# Side-chain choices for a nanobody against an actinomycete integrase

The site on this Actinomycetes integrase mixes nonpolar side chains with charged ones, many of them acidic, across helices, strands and loops. A nanobody binding here has to cover hydrophobic surface while finding partners for the polar groups it takes out of water.

Target sequence: MFLVYQPEGQDEPTRWRYNPRKLMSVEREDLERRTGKNFTEFTTAVLQGNSLCRRALLFTFLRRDHAKTRFEDVDFAWDELTLEYSRQELERMRERMPERLHGDELAAALVQIDEEIEGAFDDVEESGKASLPIAD

Starting nanobody sequence: QWQLVESGGGLVQAGGSLRLSCTASGFTISSFMIGWYRQTAGNEREWVAFILLGGITVYADSVKGRFTISRDNAKNTVYLQMNSLKPEDTAVYYCAAKKSIRSLKFHWGQGTPVTVSS

This is the structural model for those sequences.
């Protein structure tokens, strides 16, 4: 999964690989303090579009690149920050689609996800074992 | 100036039915994945039902067989028919639209409260 940031005036989006298991313990504790959520609740809230949690996650990545980054200076408009599935995540979703979809509905879903896989970014460090929900 | 406006929430007895509506303005719903989330007190928003691009419907296991999502492209409206309602279906229901499976960028409505009394 990628955190995707494109502030106004930036021609190309910035992407960071986001894997909750690869956050350092200090980073996870800081995220819990800033958001008031335990880490499991934090990761769910990020997926659901919680503004404070996404801001805190963006701050974590910006601080890795720029150690003097301040949380109060991190801000974004609604359309400047999102999350995206990797190609590998979309491929796993595709493999699981026949478990829930059949016939013409499955065929249409496969067309849609195959088009999105073509435009997706690789995350070769993604394992094939991750359980990812189709809805989000 | 696009907008999602939910309607049809209210108070209903357990075992009853409600139909929620969500009307879009400023954009065409057939260009989006569109559906419903709900939020109960003290919990996070959970997805309920979605229409994918191309018309495929997906349901959460907790509502399968009881809820039906549909859309009317001429009215730019998506519906959630909720049957056999239970007290645990009590929540604020949010209409949501997103452009793709890959992106987690959501456009939210204001929400419509549903209360199911025992």

All structures here are models, and every effect on binding comes from a calculation on the interface rather than from an experiment. Each candidate is made from, and compared with, the reference, meaning the best design up to that point. Replacements are always in the binder.

## 1. I101->R

In CDR3, I101 lies against target Q112, I113 and E116, and its backbone hydrogen-bonds to E116. Arginine here is predicted to be strongly deleterious. No reliable binding pose emerges, possibly because a charged group is poorly suited to the nonpolar surface around target I113.

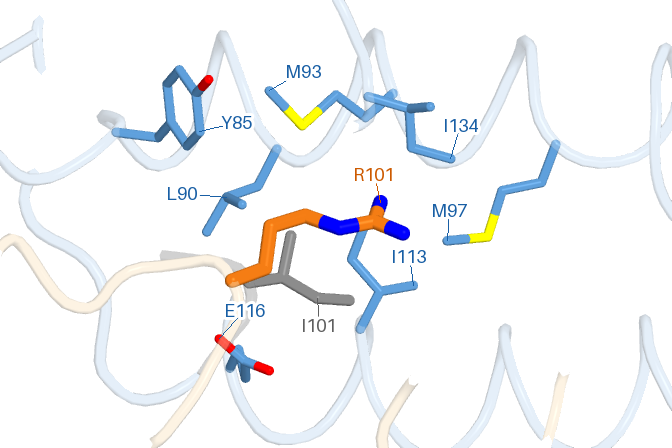
I101->R laid onto the reference pose, with the old side chain gray, the new one orange and target residues, including M97, I113 and E116, blue. Dashes in these pictures mark polar contacts in a single prediction; a bond that most other predictions lack is treated as absent in the text.

## 2. R102->H and H107->M

Binder R102 pairs backbone to backbone with target Y85, contacts L90 and A120, and hydrogen-bonds to E116. Binder H107 only grazes target W78. Together, the replacements are predicted to be highly deleterious. The complex cannot be modelled with confidence. Histidine may lack arginine's reach, but either change could be responsible.

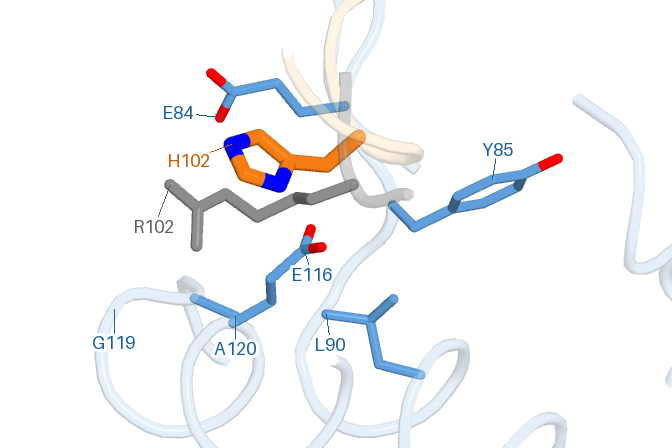
R102->H laid onto the reference pose, near target E84, Y85, L90 and E116.

## 3. R102->A and K105->L

This candidate changes R102, with its bonds to target Y85 and E116, alongside binder K105, which touches and hydrogen-bonds to target D79 and T82. The predicted effect is strongly deleterious, and the binder's placement is uncertain. Losing two long polar side chains may unsettle CDR3, though their shares cannot be separated here.

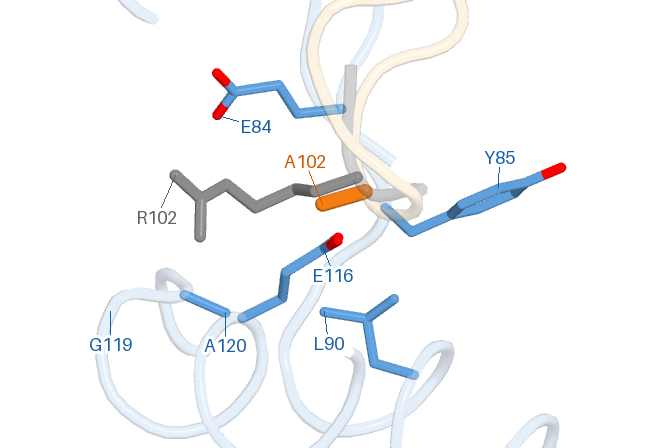
R102->A beside target Y85, L90, E116 and A120.

## 4. L53->Q and F106->I

L53, in CDR2, rests on target Q112 and makes a backbone hydrogen bond to it. The backbone of binder F106 bonds to target W78. A large deleterious effect is predicted for the pair. With no dependable pose, the cause stays unresolved, and the starting design remains the reference.

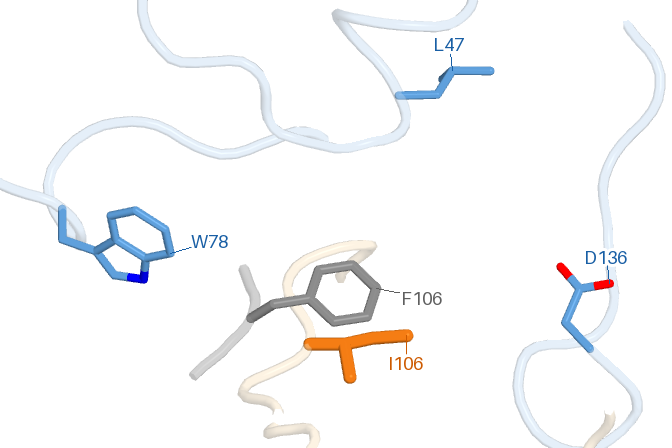
F106->I with target L47, W78 and D136.

## 5. G54->K and K105->E

Binder G54 scarcely reaches target Q112, while binder K105 sits against target D79 and T82. The combination is predicted to be beneficial and becomes the reference.

Two salt bridges appear, from binder K54 to target E115 and from binder E105 to target R54. The new glutamate also contacts target T82 and hydrogen-bonds to the L83 backbone. The pose shifts, bringing binder W2, W47 and L52 onto target W78, L101 and A108, respectively. Binder R45 loses its bond to target Q48, and binder I56 leaves target L101 and E105. Better charge matching is a plausible reason for the gain, but neither replacement can be credited alone.

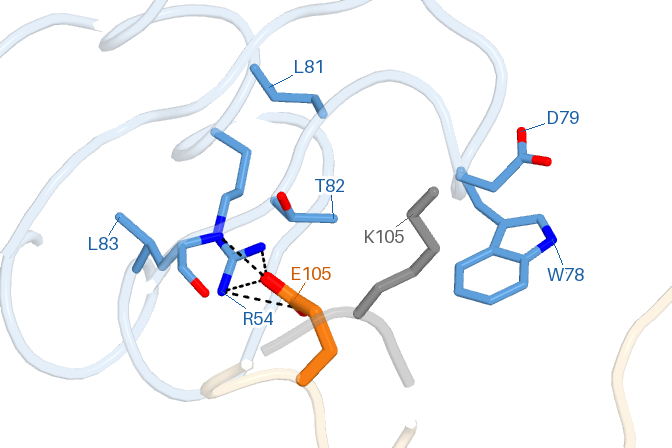
K105->E among target R54, D79, T82 and L83.

## 6. I56->T

In the shifted pose, I56 of CDR2 contacts target A108. Threonine is predicted to be beneficial and is carried forward. It touches the same alanine, so the contacts do not explain the gain. A smaller, more polar side chain may suit a position that now covers little hydrophobic surface.

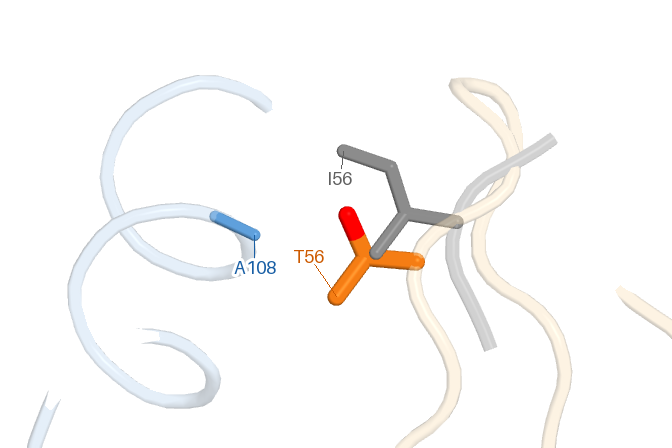
I56->T next to target A108.

## 7. T57->P

Binder T57 makes only glancing contact with target E105. The prediction for proline is beneficial, and it joins the reference. Contact remains just as marginal. Proline restricts backbone rotation, so it may help by steadying this end of CDR2.

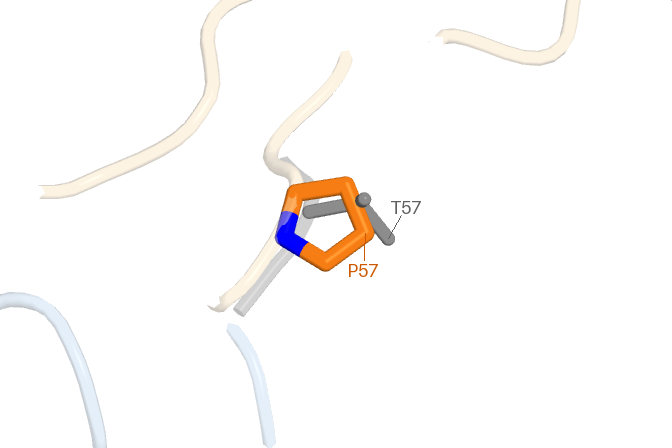
T57->P, with no target residue near enough to be drawn.

## 8. S100->M and E105->D

Binder S100 brushes target E116, and binder E105 engages target R54, T82 and L83. This pair is predicted to be neutral and is not kept. Methionine settles against E116, while aspartate preserves the glutamate's contacts, including the salt bridge. Either acid therefore seems workable, although opposing effects of the two replacements could cancel.

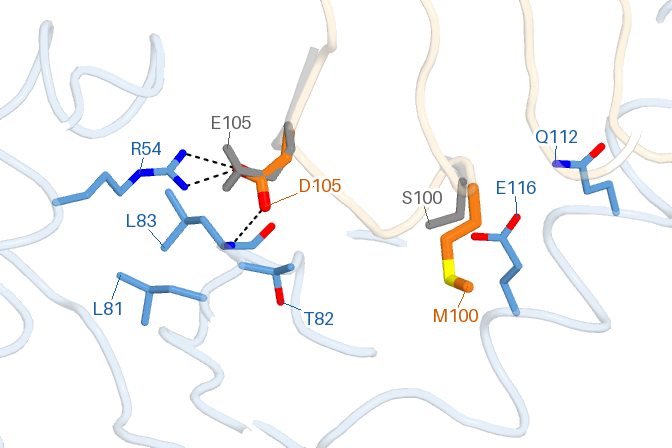
E105->D and S100->M with target R54, T82, L83 and E116.

## 9. L104->Q

In CDR3, L104 nestles against target M1, L83, E84 and Y85 and shares a backbone hydrogen bond with L83. Glutamine is predicted to be strongly deleterious. It contacts target L47 instead, in a shifted pose where binder W47 and L52 lose their contacts with target L101, A108 and A109. Binder F27 and F32 meet target W78, apparently without compensating. The polar amide probably fits poorly in leucine's largely nonpolar site.

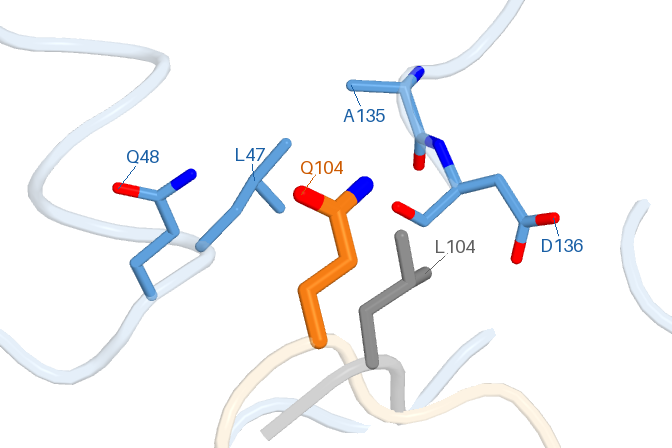
L104->Q near target L47 and Q48, with the old binder laid onto the new pose.

## 10. L53->R

Binder L53 meets target Q112 through packing and a backbone hydrogen bond. For arginine, the predicted outcome is highly deleterious. Both interactions survive and a salt bridge to target E116 is added, so the contacts do not account for the loss. An extra charge pair does not guarantee a better interface.

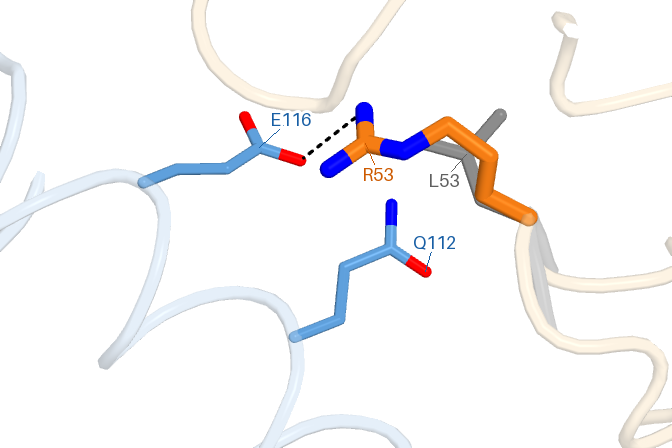
L53->R beside target Q112 and E116.

## 11. L53->H

The same leucine, still resting on target Q112, becomes histidine. This is predicted to be deleterious, though less so than arginine. The Q112 contacts persist, and binder Y59 gains a backbone hydrogen bond to target E105. Contacts again offer no explanation, but polar side chains may cost more than leucine to remove from water here.

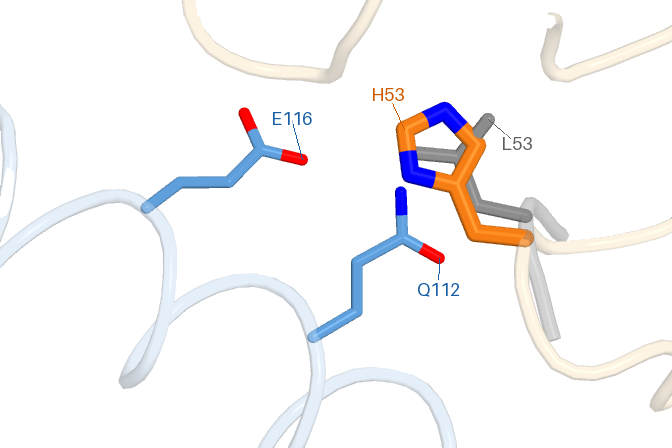
L53->H beside target Q112 and E116.

## 12. R102->L and L104->A

In the reference, binder R102 forms a salt bridge with target E84 and contacts Y85, L90, E116 and A120, while lying near the like charge of target R15. Binder L104 covers target M1 and L83 through Y85. Replacing both is predicted to be strongly deleterious. The binder moves, putting its L102 on target Y85, M93 and I113 and its A104 on target L47 and Q48. Losing the salt bridge and both backbone pairings probably contributes.

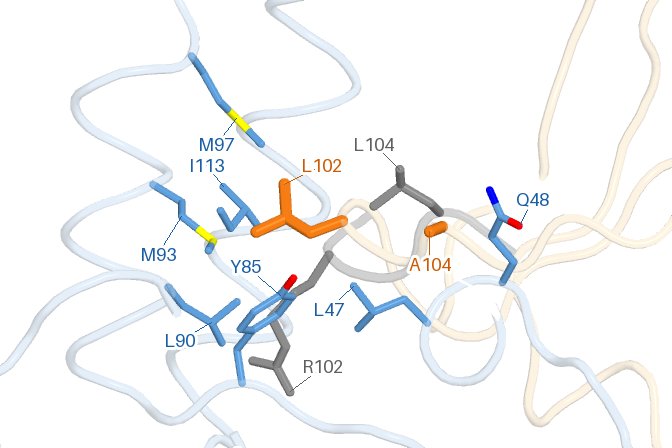
R102->L and L104->A near target L47, Q48, Y85 and M93, with the old binder laid onto the new pose.

## 13. R102->A

Here the only change is at binder R102, which links target E84 and Y85 to the helix bearing E116. Alanine has a strongly deleterious predicted effect. It touches just target Y85 and M93, and the pose shifts away from the contacts of binder W47 and L52. Removing this side chain is thus enough to disrupt the model, suggesting that arginine's length and polar tip anchor CDR3.

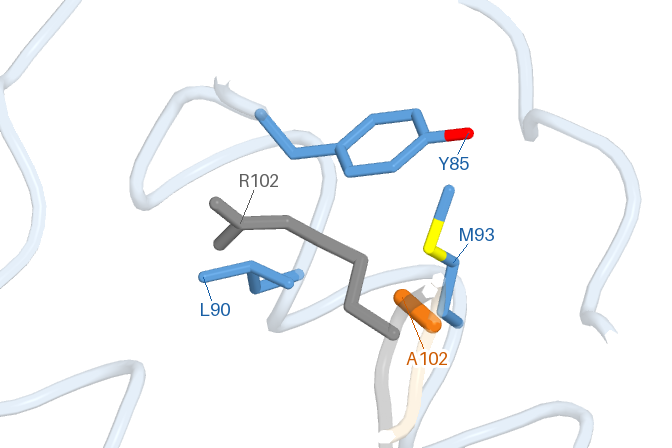
R102->A near target Y85, L90 and M93, with the old binder laid onto the new pose.

## 14. I101->M

Methionine takes the place of binder I101 against target Q112, I113 and E116. The change is predicted to be neutral, so isoleucine stays. Methionine keeps those contacts and also reaches target M97 and A109, while binder S100 gains a hydrogen bond to E116. The site seems to accept either nonpolar residue, with methionine's flexibility perhaps offsetting its added contact.

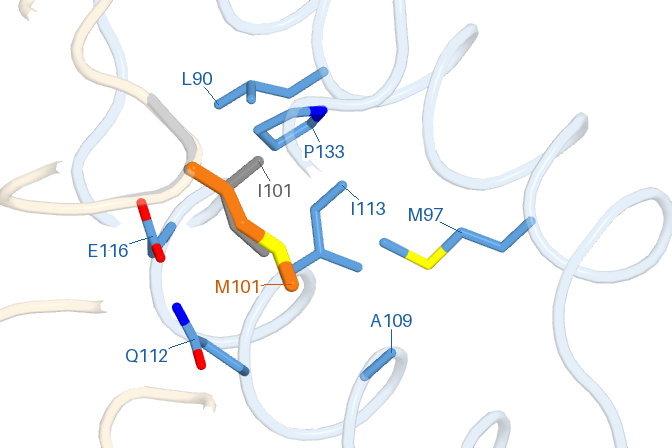
I101->M among target M97, A109, Q112, I113 and E116.

## 15. L104->R

Binder L104, seated on target M1 and L83 through Y85, becomes arginine. The prediction is strongly deleterious, with no trustworthy pose. Although target E84 is close, arginine and glutamine together suggest that this position needs a hydrophobic side chain.

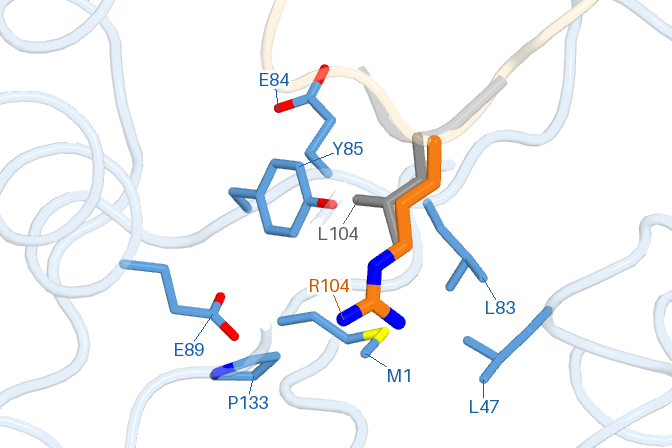
L104->R laid onto the reference pose, near target M1, L83, E84 and Y85.

## 16. L52->M

L52 of CDR2 lies over target A108 and A109. Methionine is predicted to be deleterious, and leucine is retained. The new side chain trades A108 for target Q112, while binder Y59 gains a backbone bond to target E105. Branched leucine may fit the two alanines more closely.

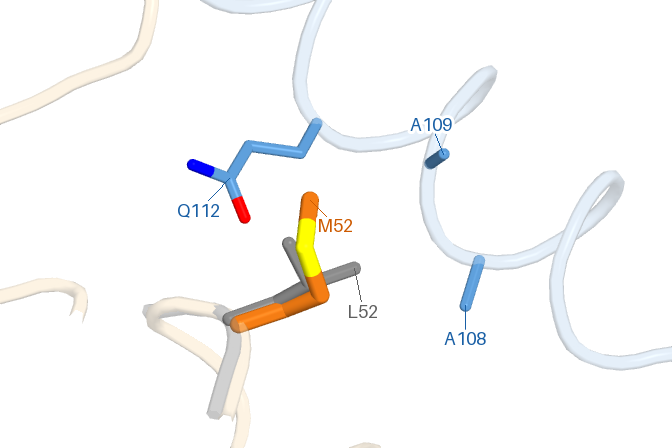
L52->M with target A108, A109 and Q112.

## What this target wants from a binder

The best design is candidate 7, carrying G54->K, I56->T, T57->P and K105->E. It is predicted to bind far better than the start, with a confidently modelled interface.

Final sequence: QWQLVESGGGLVQAGGSLRLSCTASGFTISSFMIGWYRQTAGNEREWVAFILLKGTPVYADSVKGRFTISRDNAKNTVYLQMNSLKPEDTAVYYCAAKKSIRSLEFHWGQGTPVTVSS

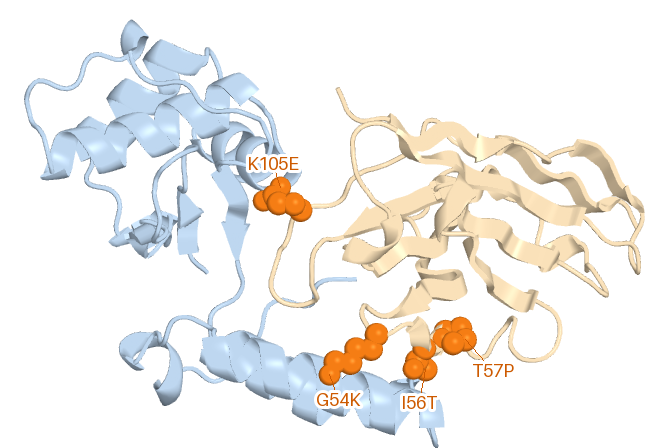
The final complex, with the target pale blue, the binder pale orange and side chains that differ from the start as orange spheres.

The predictions favor a CDR3 with arginine at 102, spanning target E84, Y85 and E116, and leucine at 104 against target L83 and Y85. They also favor isoleucine or methionine at binder position 101. An acid at binder 105, facing target R54, is favored together with lysine at binder 54, facing target E115. Elsewhere in CDR2, the preferred residues are leucine at 52 and 53, threonine at 56 and proline at 57.

The predictions disfavor shortening binder R102, putting polar side chains at 53 or 104, arginine at 101, or methionine at 52. Despite the target's many acids, added positive charge fares poorly wherever it displaces one of the hydrophobic contacts examined.